# Mutating an antibody Fv against a DUF6922 domain-containing protein

The target is a DUF6922 domain-containing protein from Candidatus Nomurabacteria: MNINKNIPFSIKRLFWDVNKEKLNTNLHKKNIIERILNYGVLADWKWLSSVYNKKEILETINSKDKFNRKNIRQGASHLASILFK

The starting Fv, with heavy and light chains each numbered sequentially: VH: DVQLQESGPSLVKPSQTLSLTCSVTGDSVTSGYWSWIRKFPGNRLEYMGYVSSSGSTNYNPSLKSRISITRDTSKNQYYLDLNSVTTEDTATYYCANLMRYYWGQGTLVTVSA VL: DIVLTQSPATLSVTPGNSVSLSCRASQSISFFLHWYQQKSHESPRLLIKAATTRDSGIPSRFSGSGSGTDFTLSINSVETEDFGMYFCQQEFTENFTFGGGTKLEIK

Modelled complex:
């Protein structure tokens, strides 16, 4: 059971298209992982690994939508697979 | 359906404290980052600071010694206090949520003897 | 502070022509740049967020490009309603800053 963690400004800025003050690290895990991997800087990736374990991150990297498409950019997916092995 | 409305005096004397209120409807000041911005004659915009959902503040370093931004969650309002004003503080003052892109209508404040 | 330098300061254009407005950051801000329009006696109106994403209801003649330090707002086939001030604003740090603005006026 994970405690909801405070989300720093540097992460919240990545959610320009939603009400970022409603973000919850437990409820929105997939969205948070995807946004950071796609748009975050390396310091944001460090925060990500402090909140979620490697299994959670890799499961998100490998997930697909209903059209069998990944939501992570190919370059970010490749780098994350190397870093979180 | 989110609205921000500035209120306060339109004229303030030098050396006094400029005090403004932002009334928020359609959203709660307990959520988000609630800012003050001013536009000087000549159309230059300056971010002044915010108060966050936790009550923490961030101030533009150029104003840090003179500015206070506070909130009253029971009234769903937040406030600007700018101390020791001079004529150079004459501007249109906006309340805004810059991370969600809401702006008030602005209120002109003139600092004059 | 991150300084945003907008150019030109004033841009005169005949309606129907296209223009580009520049915003240059004093350091890399990645894509955390927003564009606003402000007409006389109005509040700023968001046009483009995150360098390239048009806000809901903004006409497709407005587009944004760039990343890092160099950003451009393009207006294809300017209309009379487009005249006014244009500002860029960075969200890279929580000490937000604005550019000095570009005035778009009728030639």
């Amino acid at each position: 059971m994970n405690i909801n963690k405070n989300i720093p400004f540097s992460i919240k800025r990545l959610f320009w298209d939603v009400n970022k003050e409603k973000l919850n690290t437990n409820l929105h895990k997939k969205n948070i992982i995807e946004r950071i991997l796609n748009y975050g800087v390396l310091a944001d990736w460090k925060w990500l690994s402090s909140v979620y374990n490697k299994k959670e991150i890799l499961e998100t990297i490998n997930s697909k939508d209903k059209f069998n498409r990944k939501n992570i950019r190919q370059g970010a997916s490749h780098l994350a697979s190397i870093l979180f092995k | 359906d989110v609205q921000l409305q500035e209120s306060g005096p339109s004229l303030v004397k030098p050396s006094q404290t400029l005090s403004l209120t932002c009334s928020v409807t359609g959203d709660s000041v307990t959520s988000g980052y609630w800012s003050w911005i001013r536009k000087f004659p000549g159309n230059r915009l300056e971010y002044m600071g915010y108060v966050s959902s936790s009550g923490s503040t961030n101030y533009n370093p150029s104003l840090k010694s003179r500015i206070s931004i506070t909130r009253d969650t029971s009234k769903n309002q937040y406030y600007l206090d700018l101390n020791s004003v001079t004529t150079e503080d004459t501007a249109t003052y906006y309340c805004a949520n810059l991370m969600r892109y809401y702006w008030g209508q602005g209120t002109l404040v003139t600092v004059s003897a | 502070d991150i300084v945003l330098t907008q150019s030109p300061a004033t841009l005169s254009v005949t309606p129907g022509n296209s223009v580009s407005l520049s915003c240059r950051a004093s350091q890399s801000i990645s894509f955390f740049l927003h564009w606003y329009q402000q007409k006389s006696h109005e509040s700023p109106r968001l046009l483009i967020k995150a360098a390239t994403t048009r806000d809901s209801g903004i006409p497709s003649r407005f587009s944004g490009s760039g990343s890092g330090t160099d950003f451009t707002l393009s207006i294809n086939s300017v209309e009379t309603e487009d005249f006014g001030m244009y500002f860029c604003q960075q969200e890279f740090t929580e000490n937000f800053t604005f550019g000095g603005g570009t005035k778009l006026e009728i030639k």

All structures and binding outcomes here are computed predictions, and none has been measured experimentally.

## The light-chain loops and heavy CDR-H3

Light Thr53 grazes target Trp16, and light Glu94 rests against target Phe9. What comes of mutating threonine 53 to tyrosine and glutamate 94 to serine?

The variant underperforms the starting design, our baseline, in silico. It has no reliable modelled pose, so contacts cannot show which mutation is responsible.

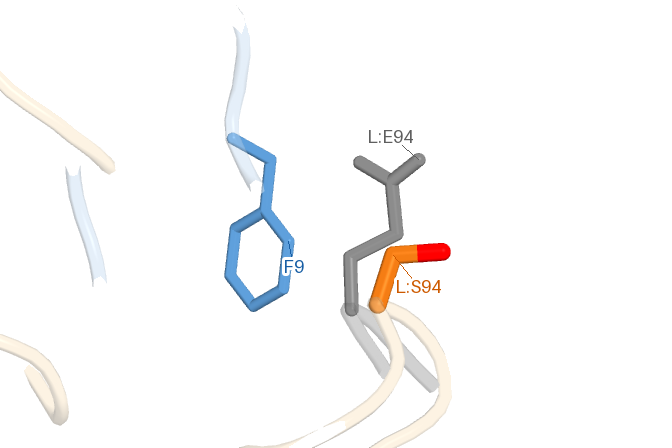
Light glutamate 94 to serine, overlaid on the baseline pose, with the old side chain gray, the new one orange and target Phe9 blue. These views use one predicted model apiece and draw its polar contacts as dashes; the text follows the consensus of the predictions, so the two can differ.

Light Phe92 lies against target Arg13 and hydrogen-bonds to it through its own backbone. How does phenylalanine 92 to tryptophan fare?

It gives a poorer predicted binder, with an uncertain placement. The larger ring may be hard to accommodate in this particular design, though the contacts offer no explanation.

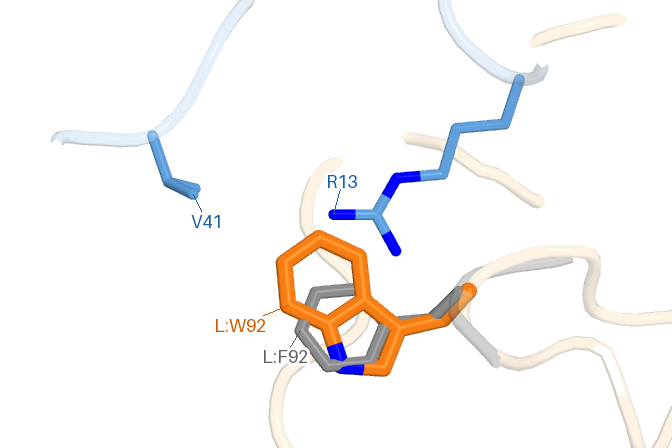
Light phenylalanine 92 to tryptophan, with target Arg13 and Val41.

Heavy Arg100 touches target Asn19, while light Phe31 meets target Trp16 and Tyr39. What follows from arginine 100 to glutamate together with phenylalanine 31 to isoleucine?

This step outperforms the baseline in silico by a wide margin and replaces it. Heavy Glu100 still touches Asn19 and adds a salt bridge to target Lys20 and a hydrogen bond to its backbone, despite the like charge of target Glu21 nearby. Light Ile31 keeps both aromatic partners. Charge pairing is a plausible cause, but neither mutation is tested alone.

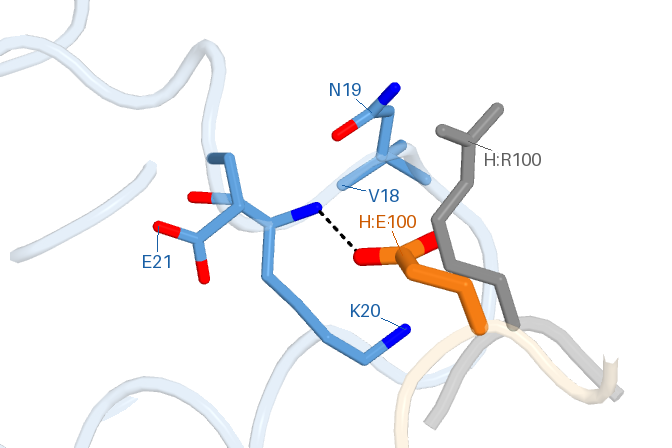
Heavy arginine 100 to glutamate, with target Val18, Asn19, Lys20 and Glu21.

Light Ile31 and Thr53 now both sit against target Trp16, with Ile31 also reaching target Tyr39. What about isoleucine 31 to leucine plus threonine 53 to serine?

The result is a far poorer predicted binder that cannot be placed with confidence. Both mutations remove a branch next to the backbone, so shape may matter around Trp16.

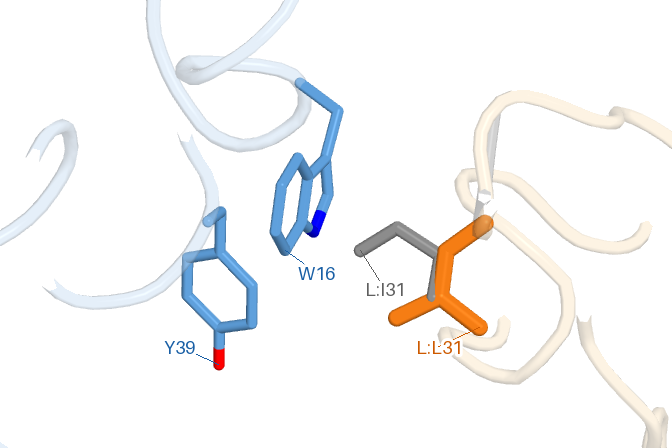
Light isoleucine 31 to leucine, overlaid on the baseline pose beside target Trp16 and Tyr39.

Heavy Gly32 brushes target Glu21, and heavy Glu100 pairs with target Lys20. How does the design respond to glycine 32 to tyrosine and glutamate 100 to glutamine?

It underperforms badly in silico, leaving no dependable pose. Neutral glutamine cannot form a salt bridge, and tyrosine needs much more room than glycine. Either could account for the loss.

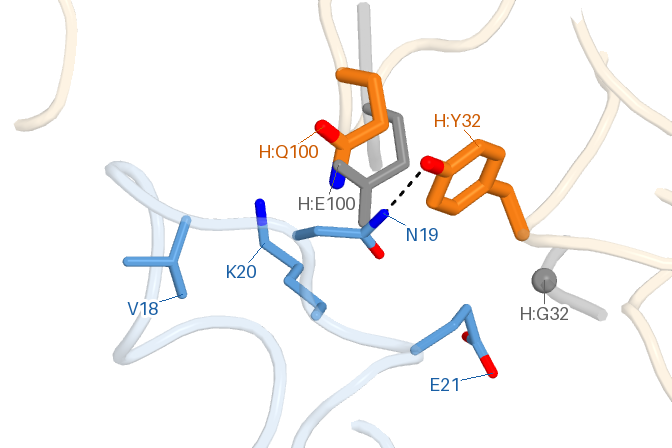
Heavy glutamate 100 to glutamine and glycine 32 to tyrosine, near target Asn19, Lys20 and Glu21.

## Around target Arg13 and Trp16

Light Phe32 contacts target Arg13 and Leu14, and light Glu91 contacts target Phe9 and Arg13. What happens with phenylalanine 32 to tryptophan and glutamate 91 to tryptophan?

The pair underperforms in silico. Light Trp32 adds target Trp16 and Tyr39 to its partners, while light Trp91 keeps Arg13 and trades Phe9 for target Trp16 and Lys20. Two large rings may crowd the site even as they touch more of it.

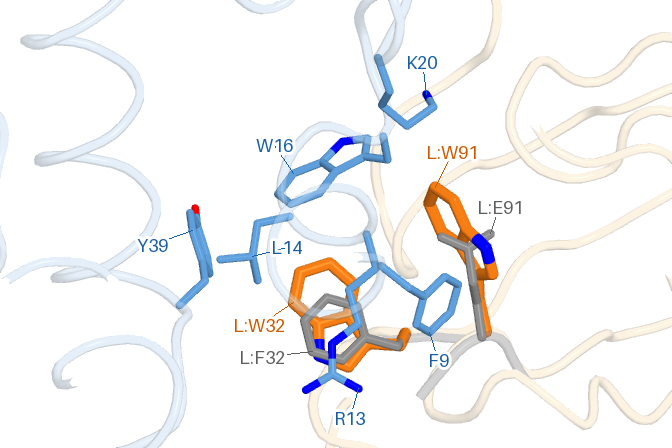
Light phenylalanine 32 and glutamate 91, each to tryptophan, among target Phe9, Arg13, Leu14, Trp16, Lys20 and Tyr39.

Light Thr53 leans on target Trp16. What does threonine 53 to leucine do alone?

A poorer predicted binder results. Leucine still touches Trp16, so threonine's smaller size or its hydroxyl may be what suits this spot.

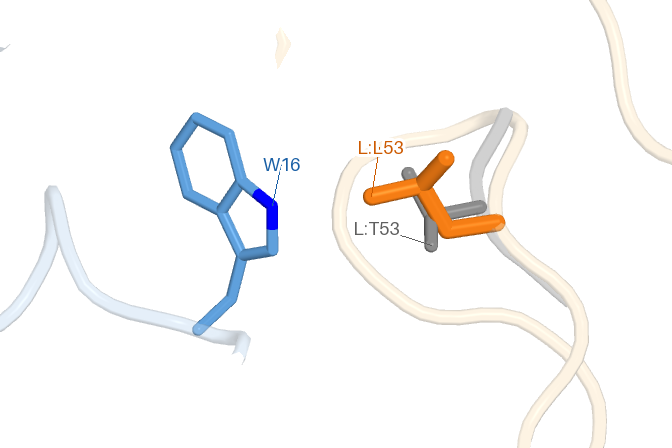
Light threonine 53 to leucine, beside target Trp16.

Light Glu91 still lies against target Phe9 and Arg13. How does glutamate 91 to alanine compare?

This variant is a better predicted binder and becomes the baseline. Alanine hardly reaches either residue, but light Phe32 gains contact with target Trp16. A small side chain may relieve crowding or avoid the cost of burying a charge, consistent with the earlier result for tryptophan here.

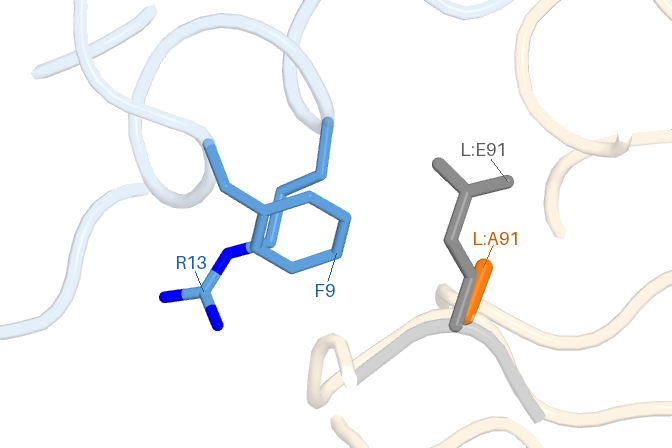
Light glutamate 91 to alanine, with target Phe9 and Arg13.

Heavy Gly32 skims target Glu21, and the light framework residue Lys49 packs against target Trp16. What is the effect of glycine 32 to arginine with lysine 49 to proline?

In silico, the step underperforms severely, and no trustworthy pose emerges. Proline may distort the framework and give up the Trp16 contact, or arginine may not fit where glycine does.

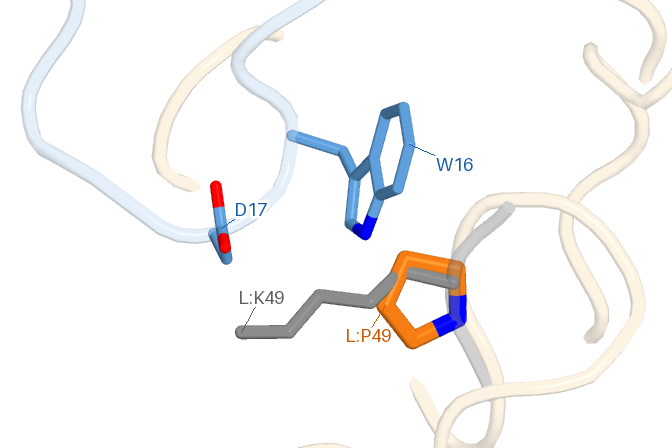
Light lysine 49 to proline, overlaid on the baseline pose near target Trp16 and Asp17.

## Around target Lys12 and Glu21

Heavy Ser31 only just reaches target Glu21. Where does serine 31 to asparagine leave the design?

It is a comparable predicted binder, so the baseline keeps serine. Asparagine makes fuller contact with Glu21, which apparently adds little.

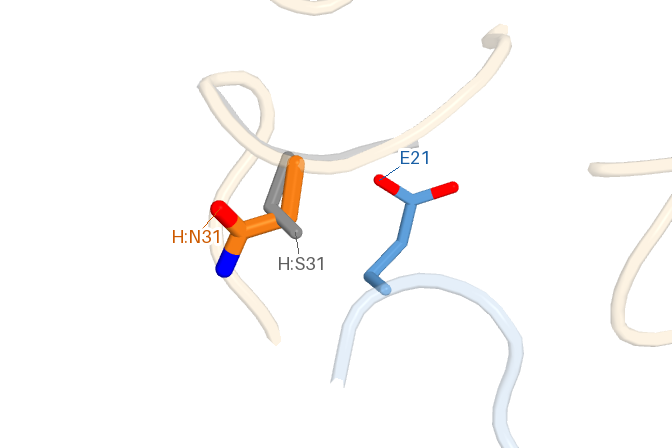
Heavy serine 31 to asparagine, beside target Glu21.

Near that same serine, heavy Tyr33 rests on target Lys12. What if the heavy chain takes serine 31 to valine and tyrosine 33 to arginine?

The design becomes a much poorer predicted binder, without a credible pose. Arginine would replace an aromatic surface with a positive charge near Lys12, a likely penalty, though valine may contribute.

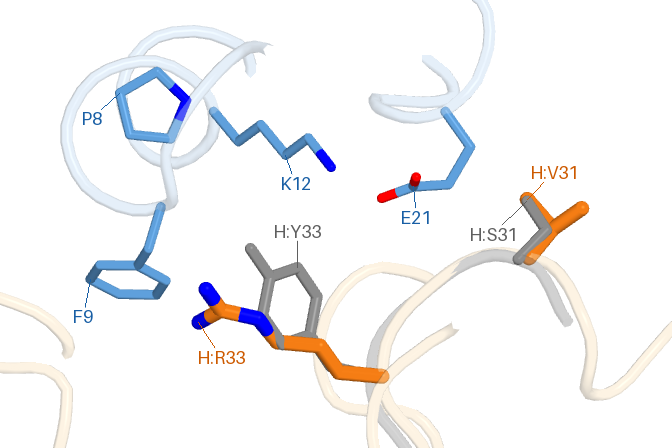
Heavy tyrosine 33 to arginine and serine 31 to valine, overlaid on the baseline pose by target Pro8, Phe9, Lys12 and Glu21.

Heavy Ser53 has no consistent target contact. Light Phe92 touches target Arg13 and Val41, with its backbone hydrogen-bonded to Arg13. What do serine 53 to aspartate and phenylalanine 92 to tryptophan do together?

They outperform the baseline in silico, and both carry forward. Heavy Asp53 forms a salt bridge with target Lys12, although target Glu21 is close. Light Trp92 keeps the old contacts, and light Phe32 gains target Tyr39. Since tryptophan alone underperformed earlier, the salt bridge is a tempting explanation, but the surrounding design has also changed, so the credit remains uncertain.

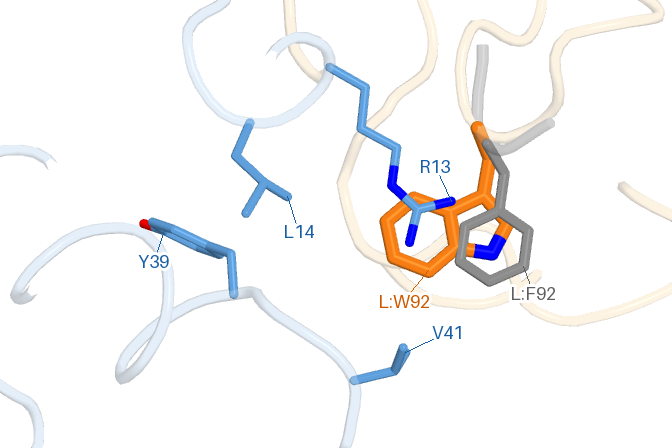
Light phenylalanine 92 to tryptophan, with target Arg13, Leu14, Tyr39 and Val41.

Heavy Asp53 now pairs with target Lys12, while light Thr93 grazes target Phe9. How do aspartate 53 to glycine and threonine 93 to asparagine fare?

They make a poorer predicted binder. The salt bridge disappears, light Phe32 loses target Tyr39, and light Asn93 remains at the fringe of Phe9. This supports a role for the aspartate without isolating it.

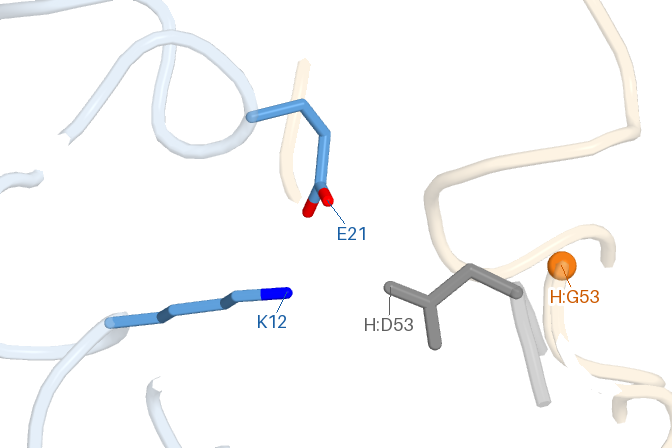
Heavy aspartate 53 to glycine, with target Lys12 and Glu21.

## The target's aromatic residues and Lys20

Light Ala50 sits against target Trp16. What does alanine 50 to valine bring?

Valine underperforms in silico. It still contacts Trp16, and heavy Tyr33 picks up contact with target Lys12, but light Thr53 loses a hydrogen bond that it makes to Trp16 in the current baseline. The extra bulk probably shifts the fit around that ring.

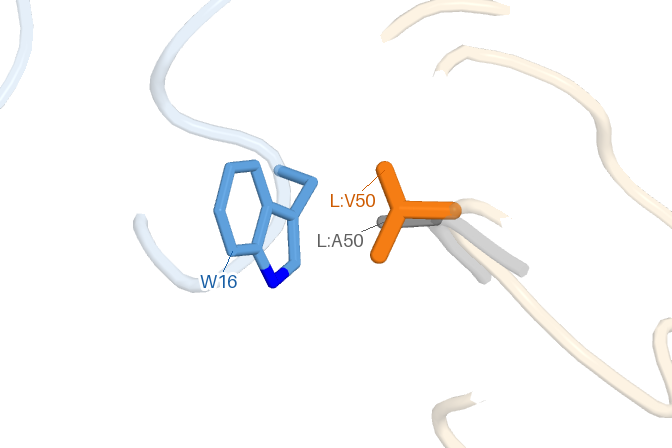
Light alanine 50 to valine, beside target Trp16.

Heavy Gly32 has only a glancing contact with target Glu21, and light Phe32 spans target Arg13, Leu14, Trp16 and Tyr39. What follows from heavy glycine 32 to aspartate and light phenylalanine 32 to glycine?

This is a far poorer predicted binder, whose position on the target is unresolved. Removing the ring would leave a gap, and the aspartate could repel Glu21. Their effects cannot be separated.

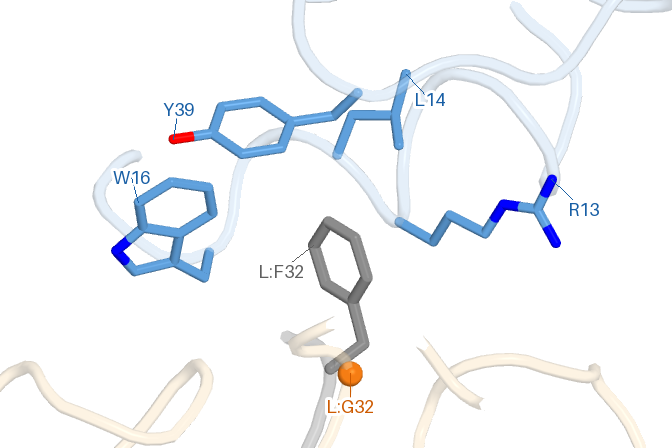
Light phenylalanine 32 to glycine, overlaid on the baseline pose among target Arg13, Leu14, Trp16 and Tyr39.

Heavy Met99 nestles among target Phe9, Lys12 and Lys20, its backbone hydrogen-bonded to Lys20. Light Thr53 hydrogen-bonds to target Trp16. What about methionine 99 to alanine with threonine 53 to valine?

The combination underperforms greatly in silico and yields no reliable pose. Alanine lacks methionine's reach and valine lacks threonine's hydroxyl, so both sites may suffer.

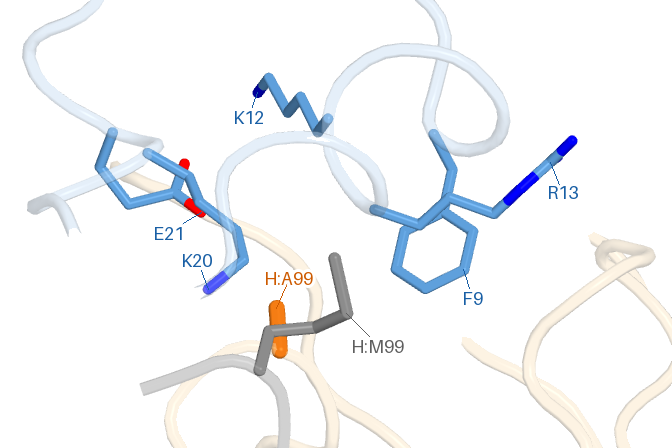
Heavy methionine 99 to alanine, with target Phe9, Lys12, Arg13, Lys20 and Glu21.

Heavy Glu100 engages target Asn19 and Lys20, and light Trp92 meets target Arg13 and Val41. How does glutamate 100 to lysine plus tryptophan 92 to phenylalanine compare?

The variant is a poorer predicted binder. Heavy Lys100 touches target Glu21 but gives up Asn19 and Lys20. Light Phe92 preserves the local contacts, while light Phe32 loses target Tyr39. The missing salt bridge probably matters, though the smaller ring may too.

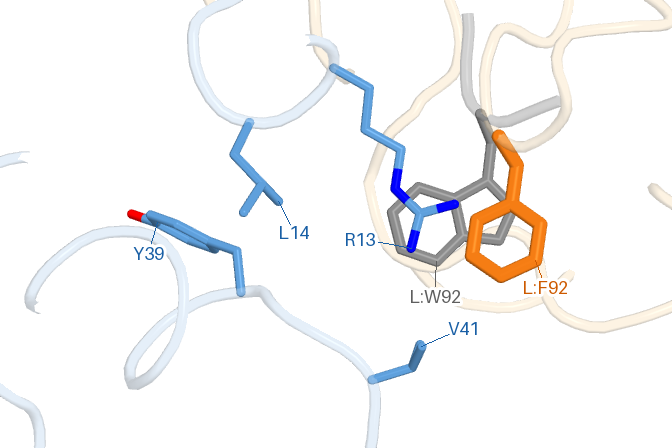
Light tryptophan 92 to phenylalanine, with target Arg13, Leu14, Tyr39 and Val41.

## The whole interface

The best design carries heavy serine 53 to aspartate and arginine 100 to glutamate, plus light phenylalanine 31 to isoleucine, glutamate 91 to alanine and phenylalanine 92 to tryptophan. It is a far better predicted binder than the start, with an interface modelled at moderate confidence.

Its sequence is: VH: DVQLQESGPSLVKPSQTLSLTCSVTGDSVTSGYWSWIRKFPGNRLEYMGYVSDSGSTNYNPSLKSRISITRDTSKNQYYLDLNSVTTEDTATYYCANLMEYYWGQGTLVTVSA VL: DIVLTQSPATLSVTPGNSVSLSCRASQSISIFLHWYQQKSHESPRLLIKAATTRDSGIPSRFSGSGSGTDFTLSINSVETEDFGMYFCQQAWTENFTFGGGTKLEIK

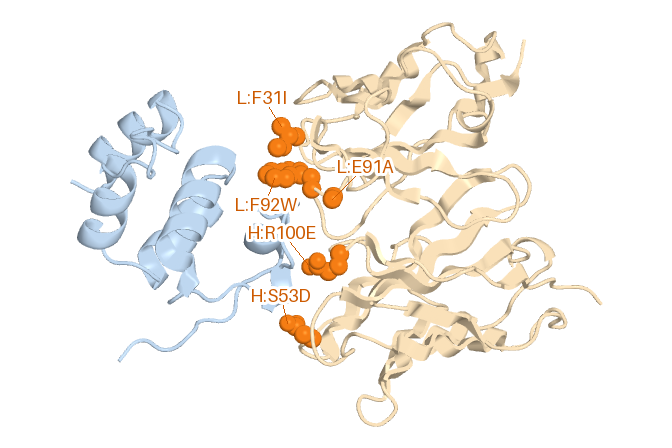
The final complex, with the target pale blue, the binder pale orange and side chains that differ from the start as orange spheres.

The predictions favor acidic side chains facing the target's lysines: heavy Asp53 for Lys12 and heavy Glu100 for Lys20, though each arrives alongside another mutation. The long, nonpolar heavy Met99 touches both lysines and target Phe9, which also meets heavy Tyr33 and light Glu94 and Phe96.

Around target Trp16, they favor a small light Ala50 and a compact, hydroxyl-bearing light Thr53. Light Ile31 and Lys49 add packing, and heavy Tyr101 hydrogen-bonds to the Trp16 backbone. Near target Arg13, the favored arrangement has aromatic rings at light 32 and 92, with a small, neutral residue at light 91.

Single mutations argue against leucine at light 53 and valine at light 50. Paired mutations suggest, less firmly, avoiding positive charge at heavy 33 or 100, replacing heavy Gly32, putting proline at light 49, or trimming heavy Met99 or light Phe32.